Side-chain replacements in a minibinder against a Collinsella HPr domain-containing protein

The target is an HPr domain-containing protein from Collinsella, with the sequence: MIKFQHLIEAEEGLHARPVADVAYTLNKCSSDVQITFNGKTASGRDLMEMLGLNANKGDLIDVLIVGGNEEETKEALLKVLP

The starting binder has the sequence: SEEEEEEEEEEEDMMRVLEFIRKNADKLEKKKKEIYKKYKNARERRREKMKYVRKLSKLLNVPVKITKRYIYAVLKAPLQ

The two are predicted to dock like this:
Amino acid sequence: MIKFQHLIEAEEGLHARPVADVAYTLNKCSSDVQITFNGKTASGRDLMEMLGLNANKGDLIDVLIVGGNEEETKEALLKVLP
Amino acid sequence: SEEEEEEEEEEEDMMRVLEFIRKNADKLEKKKKEIYKKYKNARERRREKMKYVRKLSKLLNVPVKITKRYIYAVLKAPLQ
């Protein structure tokens, strides 16, 4: 498993476009990804859960990647995380 | 098999809706703002969001169930 923190730098935060990018990317990957912020946990493939995190610019999110090609998933995810 | 075909169709439908959101996030946000500006109560807002979901379901040739799952989530999210 891979765990890391990601600082949201985009002005719009974790909003519709980047959340859709994440879901689209993860459907091409074999790993399960969970994102946690402020005690809430979301599946990276679930738009409603991801949008419900309410993570914005300057917030640290916790990323957990489990199974499949974990390193490839991390590389792909870092390209689309805001 | 029938089960494999259904899963492939749902995946293709899902990816089509996700691609639409990726390319049209600004249009979705504009539509959400328009609905919230023009309609003030929750029932009217829900009705108009679903009208738009059904319109996009037809445009994308994706079943309403799948279109709603992703598009309605975006329209329900807090305004930027």
């Amino acid at each position: 498993m891979i765990k890391f923190q990601h600082l949201i730098e985009a002005e719009e935060g974790l909003h519709a476009r980047p959340v859709a990018d994440v879901a689209y990317t993860l459907n091409k990957c074999s790993s399960d990804v969970q994102i946690t912020f402020n005690g809430k946990t979301a599946s990276g493939r679930d738009l409603m859960e991801m949008l419900g995190l309410n993570a914005n610019k300057g917030d640290l999110i916790d990323v957990l990647i489990v199974g499949g090609n974990e390193e490839e998933t991390k590389e792909a995810l870092l390209k689309v995380l805001p | 098999s029938e089960e494999e075909e259904e899963e492939e169709e749902e995946e293709e439908d899902m990816m089509r809706v996700l691609e639409f959101i990726r390319k049209n996030a600004d249009k979705l946000e504009k539509k959400k703002k328009e609905i919230y500006k023009k309609y003030k109560n929750a029932r009217e807002r829900r009705r108009e969001k679903m009208k738009y979901v059904r319109k996009l379901s037809k445009l994308l040739n994706v079943p309403v169930k799948i279109t709603k799952r992703y598009i309605y989530a975006v329209l329900k999210a807090p305004l930027q």

Every structure and every effect on binding described here is a computed prediction, and none has been measured.

What does R22F do to the starting design, which serves as the first template? The binder's R22, in helix 1, forms a salt bridge with target D21, hydrogen-bonds to the backbone of target R17, and lies against A20, D21 and Y24. The replacement is expected to reduce affinity sharply, and the template stays as it is. The variant has no reliably predicted position on the target. Phenylalanine has neither a charge nor a side-chain hydrogen-bond donor, so it probably removes a polar anchor.

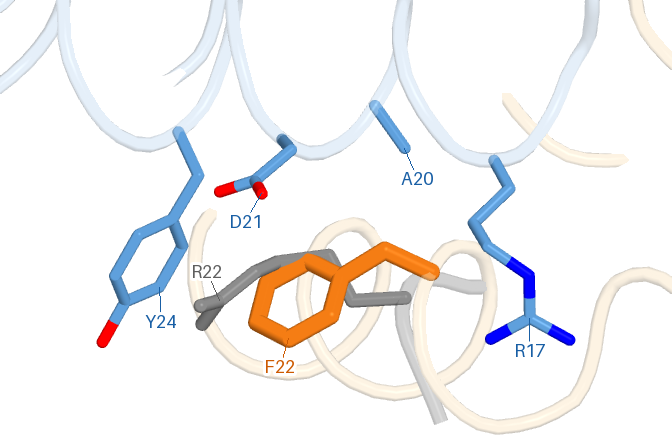
R22F beside target R17, A20, D21 and Y24, with the old side chain in gray, the new one in orange and target residues in blue. The close-ups each come from a single predicted structure, whose polar contacts are dashed; only those that persist from model to model count as bonds in the text.

How does the binder respond to E7A? Its E7 sits early in helix 1 and makes no lasting contact with the target. Predicted affinity is essentially unchanged, and the replacement is not kept. A7 makes no lasting contact either, which suggests that this position lies outside the interface.

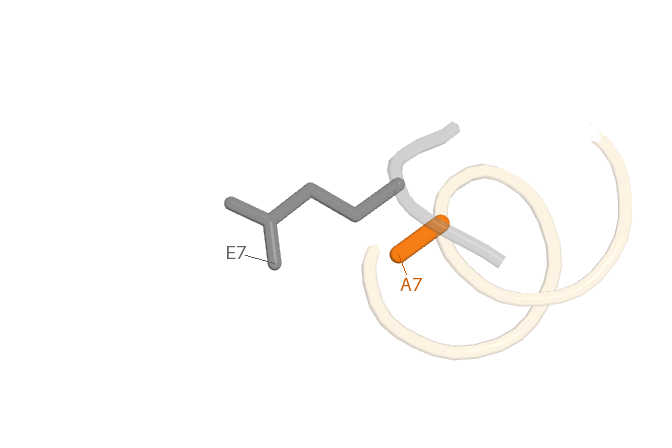
E7A, with no target residue near enough to be drawn.

What about R22Y, which puts tyrosine in place of the binder arginine that engages target D21, the R17 backbone, A20 and Y24? This variant is a far poorer predicted binder and is set aside. No dependable binding arrangement emerges. The tyrosine hydroxyl can donate a hydrogen bond, but a neutral group on a rigid ring apparently cannot stand in for arginine's flexible, charged side chain.

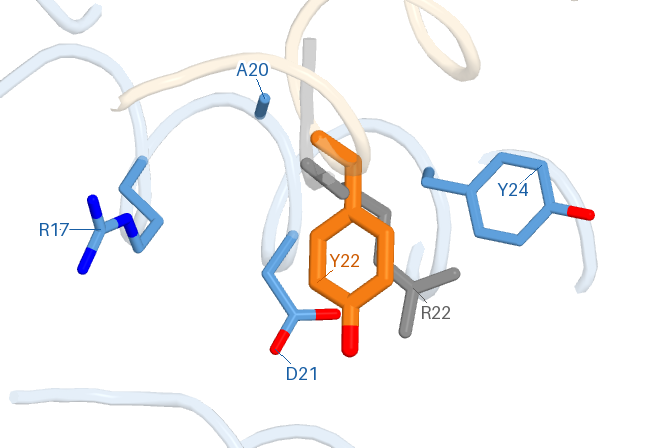
R22Y with target R17, A20, D21 and Y24.

What follows from E19D, which shortens an acidic side chain in helix 1? The binder's E19 only grazes target Y24. The replacement is expected to enhance affinity, and the variant becomes the template. D19 now rests against Y24, and binder V74 gains contact with target L47. Since the charge is the same, the likely cause is fit: a shorter, less flexible side chain may settle more readily beside the ring.

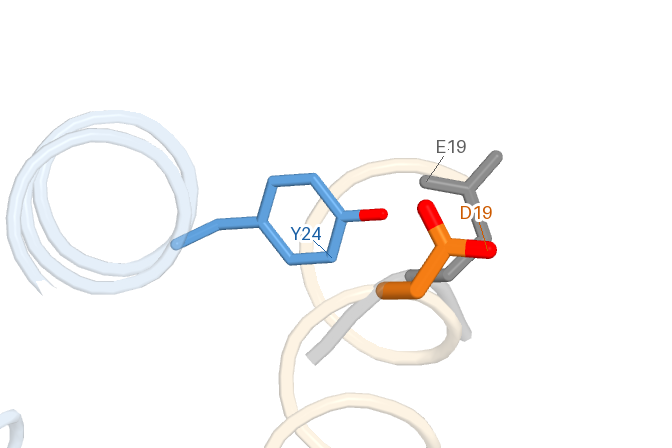
E19D next to target Y24.

The next round brings E11Y to helix 1, where the binder's E11 makes only glancing contact with target N27. How does it fare? The result is a better predicted binder, and Y11 joins D19 in the template. The tyrosine lies against N27 and hydrogen-bonds to its backbone. Either the broad ring surface or the hydrogen bond could account for the gain, and this round alone cannot separate them.

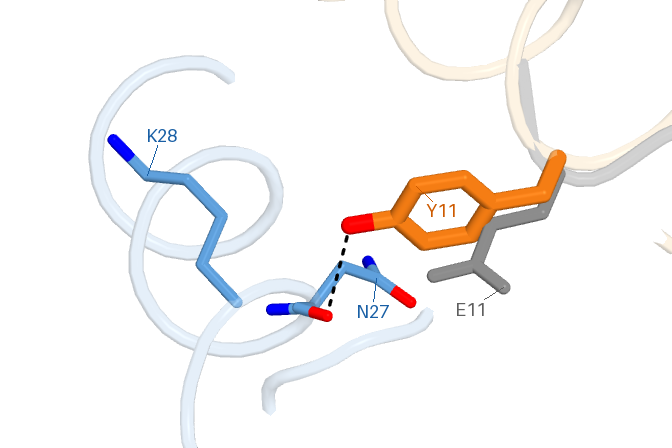
E11Y near target N27 and K28.

In helix 3, the binder's Y70 rests on target L47. What is the effect of Y70R? Predicted affinity rises, and R70 is carried forward. The arginine still covers L47, presumably with the hydrocarbon part of its side chain. Its neighbor R69 gains a salt bridge with target D46 and contact with M48, binder M15 picks up target N27, and V74 loses L47. Helix 3 may sit more favorably, with positive charge suiting the nearby acidic residues, but the contacts do not single out a cause.

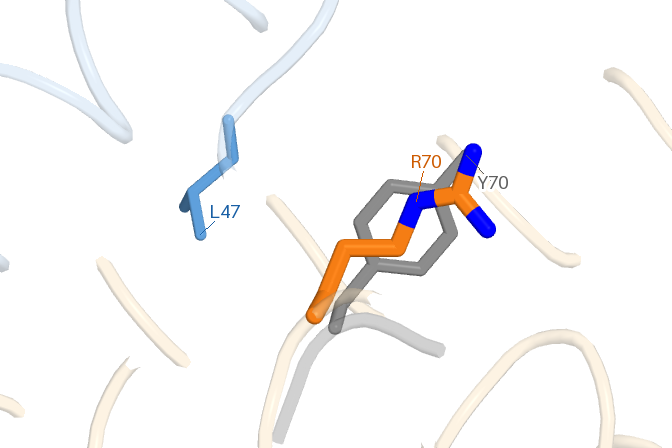
Y70R beside target L47.

What happens with D19N, which exchanges the binder aspartate lying against target Y24 for its neutral amide? Affinity is expected to stay about the same, so the template keeps D19. N19 rests on Y24 as well. Aspartate and asparagine are similar in size and both shorter than glutamate, which suggests that length matters more than charge here.

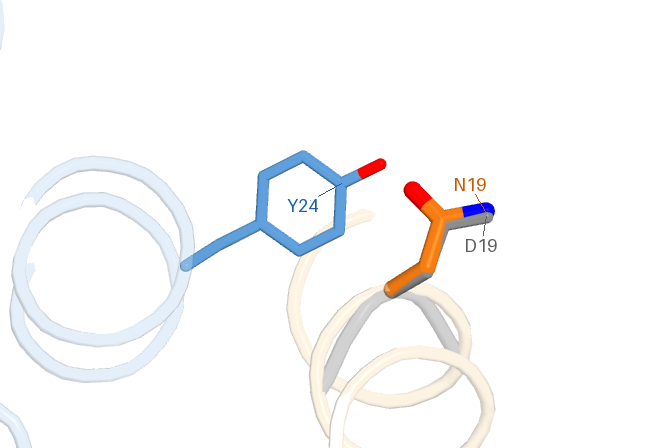
D19N next to target Y24.

The binder's D26, in helix 1, forms a salt bridge with target R17. What does D26Q bring? A large drop in affinity is predicted, and D26 stays. Q26 has no lasting contact with the target. Along the same helix, D19 loses target Y24, I21 loses L47, and R22 loses its hydrogen bond to the R17 backbone, although binder A77 gains target L51. The salt bridge probably helps hold helix 1 in place, which a longer, neutral amide cannot do.

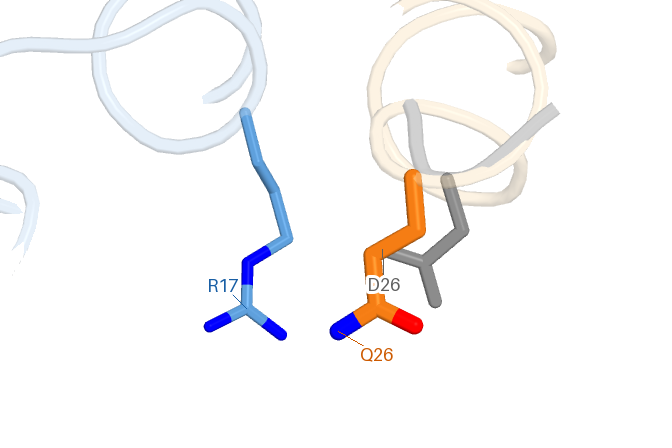
D26Q with target R17.

And D26E, which lengthens the binder's salt-bridge partner for target R17 while keeping its charge? The variant is a poorer predicted binder and is not adopted, though the loss is smaller than with glutamine. E26 only brushes R17. Binder I21 loses target A16 and L47, and R69 loses its bridge to D46, while A73 and A77 gain L47 and L51, respectively. The negative charge seems to retain some value, but the pairing appears to need the shorter reach of aspartate.

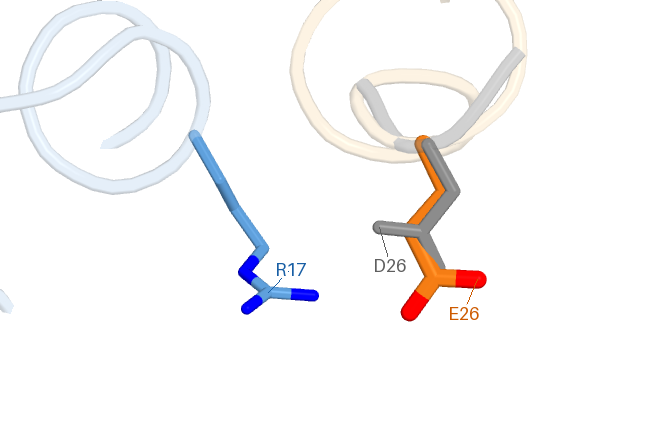
D26E with target R17.

How does R22H compare with the template, whose arginine bridges to target D21, bonds to the R17 backbone and touches A20 and Y24? Histidine is expected to reduce affinity greatly, so R22 remains. The prediction finds no trustworthy placement for this variant. Histidine can form hydrogen bonds, but it is shorter than arginine and mostly uncharged at neutral pH, so it probably cannot serve both polar partners.

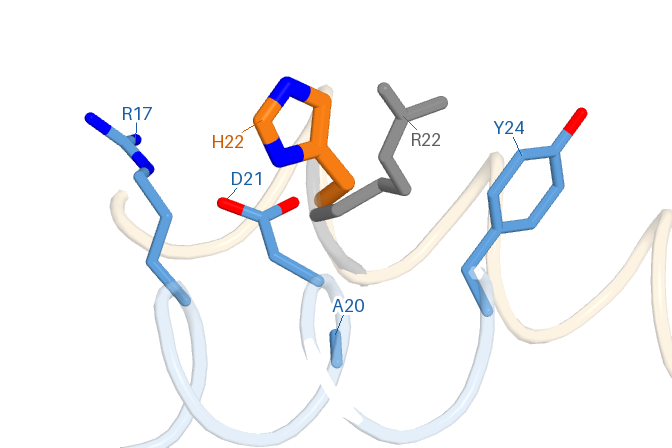
R22H among target R17, A20, D21 and Y24.

What comes of R22W, which offers a large ring system in place of the same binder arginine and its contacts with target R17, A20, D21 and Y24? It makes a much poorer predicted binder, and the template is unchanged. Once more, the complex cannot be modelled with confidence. Tryptophan, like phenylalanine, tyrosine and histidine, appears unable to make up for the lost charge and reach, although the shape of the rings may also contribute.

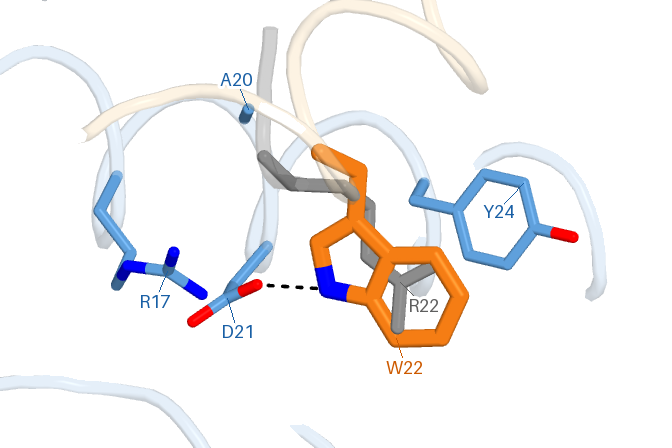
R22W among target R17, A20, D21 and Y24.

In the template, binder R69 of helix 3 forms salt bridges with target D46 and E49 and lies against M48. What is the consequence of R69V? Predicted affinity hardly moves, and the template retains R69. V69 only skims M48 and cannot form salt bridges; binder I21 also loses target A16, and R70 loses L47. The contacts do not explain why this costs so little. Water-exposed salt bridges often contribute little net energy, and these are unlikely to be the main reason for the gain from Y70R.

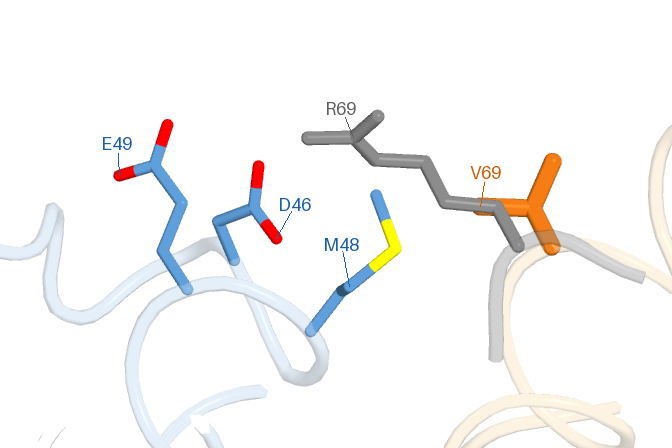
R69V near target D46, M48 and E49.

The binder's Y11 lies against target N27 and hydrogen-bonds to its backbone. What does removing the hydroxyl with Y11F do? The two designs are about equal as predicted binders, and Y11 stays. F11 keeps the contact with N27 without the hydrogen bond, while binder I21 loses target A16 and R22 loses its bond to the R17 backbone. The advantage over glutamate at position 11 therefore seems to come mainly from the ring.

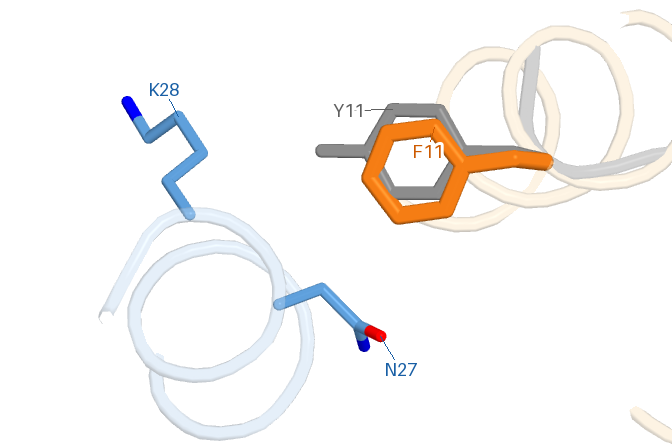
Y11F near target N27 and K28.

How does R70G turn out, given that the binder's R70 covers target L47? It is expected to reduce affinity severely and is discarded. G70 scarcely reaches L47; binder I21 loses target A16, R69 loses its bridge to E49, and Q80, in the terminal loop, loses a hydrogen bond to H15. Both tyrosine and arginine supply a substantial side chain here, so the missing bulk is a likely cause. Glycine may also loosen helix 3.

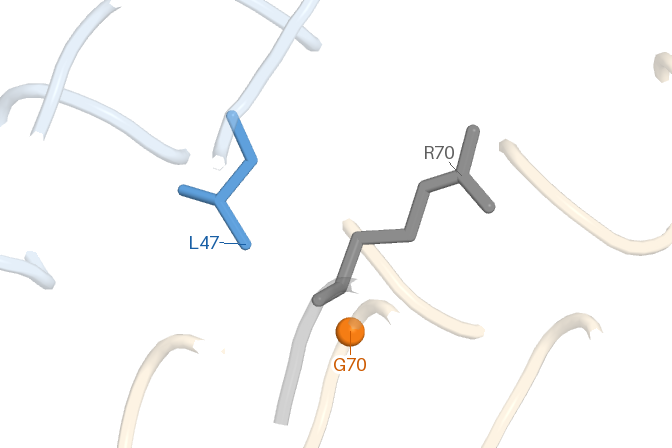
R70G beside target L47.

The binder's A25, in helix 1, sits against target R17. What results from enlarging it with A25W? Predicted affinity falls steeply, and the template keeps alanine. W25 touches both A16 and R17 of the target, but binder I21 loses A16, R22 loses its bond to the R17 backbone, and R69 loses its bridge to E49. The ring probably crowds a close-fitting spot, gaining contact for itself at its neighbors' expense.

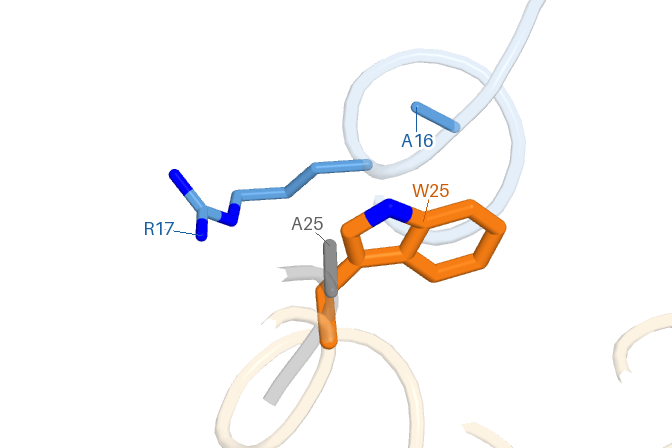
A25W with target A16 and R17.

What does A73W do in helix 3, where the binder's A73 rests on target M48? The variant is a far poorer predicted binder and is not carried forward. W73 still touches M48 but finds no new partner, and binder R69 loses both M48 and its bridge to E49. Given the tolerance for R69V, those losses alone are an unlikely explanation. More plausibly, the bulky ring keeps helix 3 from seating closely.

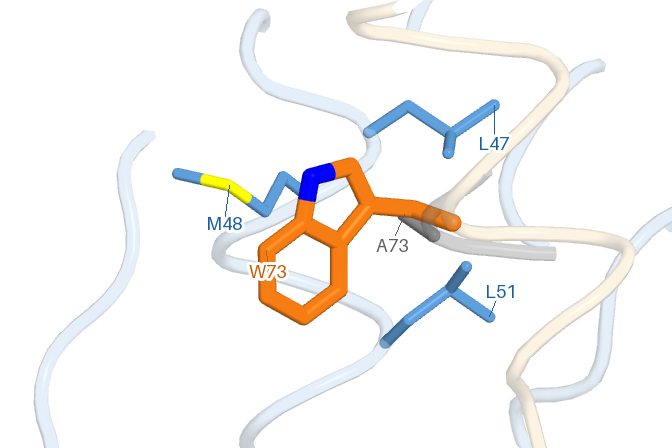
A73W near target L47, M48 and L51.

Binder I21, in helix 1, nestles against target A16, A20 and L47. How does I21Q affect the design? It is expected to reduce affinity by a wide margin, so I21 stays. The variant cannot be placed on the target with any certainty. All of isoleucine's partners are nonpolar, and a glutamine there would probably bury an amide with little to hydrogen-bond to.

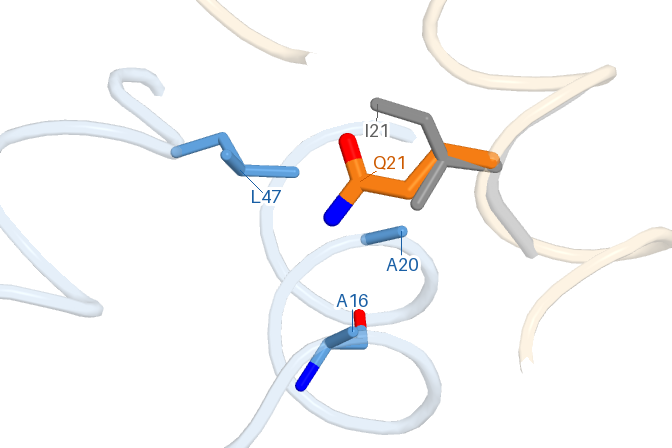
I21Q, laid onto the template's pose, with target A16, A20 and L47.

What is the outcome of A73D, which puts a small acidic side chain where the binder's alanine meets target M48? A much poorer predicted binder results, and A73 is retained. D73 still touches M48, but its negative charge lies close to target D46. Binder R69 loses its bridge to D46, and I21 loses target A16 and L47. Repulsion and the cost of placing a charge against a nonpolar surface are likely causes. Together with A73W, this suggests a site suited to a small, uncharged residue.

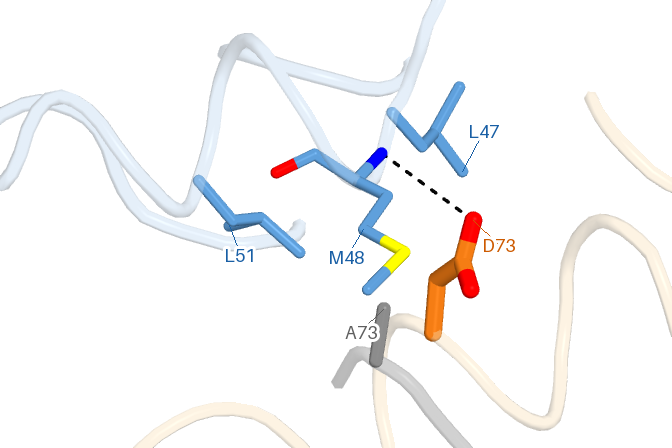
A73D near target L47, M48 and L51.

The best design overall is the template carrying E11Y+E19D+Y70R. It is a far better predicted binder than the starting design, and its interface is modelled with confidence.

Its sequence is: SEEEEEEEEEYEDMMRVLDFIRKNADKLEKKKKEIYKKYKNARERRREKMKYVRKLSKLLNVPVKITKRRIYAVLKAPLQ

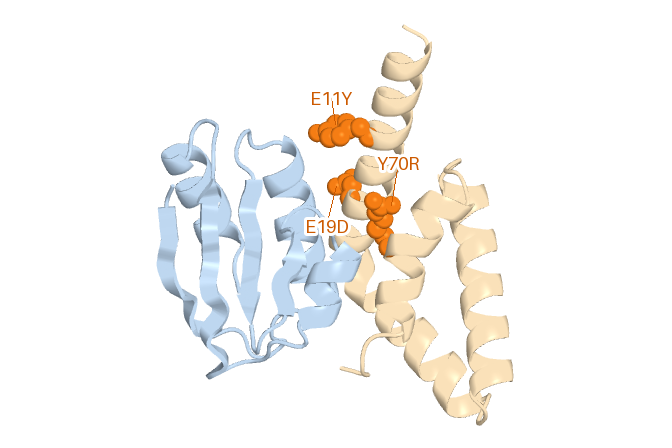
The whole final complex, with the target in pale blue, the binder in pale orange and the side chains that differ from the start as orange spheres.

For this target, the predictions favor a helix 1 with precise polar anchors around a nonpolar center. Binder position 22 is best served by arginine, facing target D21 and the R17 backbone, and position 26 by aspartate, paired with R17. Position 21 favors a hydrophobic side chain such as isoleucine against target A16, A20 and L47. Toward the edge, the predictions prefer an aromatic ring at position 11 over target N27 and a short aspartate or asparagine at position 19 beside Y24. Binder M14, M15, L18, V74 and Q80 also contact the target, but their preferences are untested.

In helix 3, the predictions favor a long side chain at position 70 over target L47, with arginine ahead of tyrosine, and a small alanine at position 73 against M48. Position 69 tolerates valine despite losing its salt bridges, and position 7 tolerates alanine. The predictions argue against rings at position 22, a longer or neutral side chain at 26, a polar amide at 21, glycine at 70, bulk at 25 or 73, and negative charge at 73, close to target D46.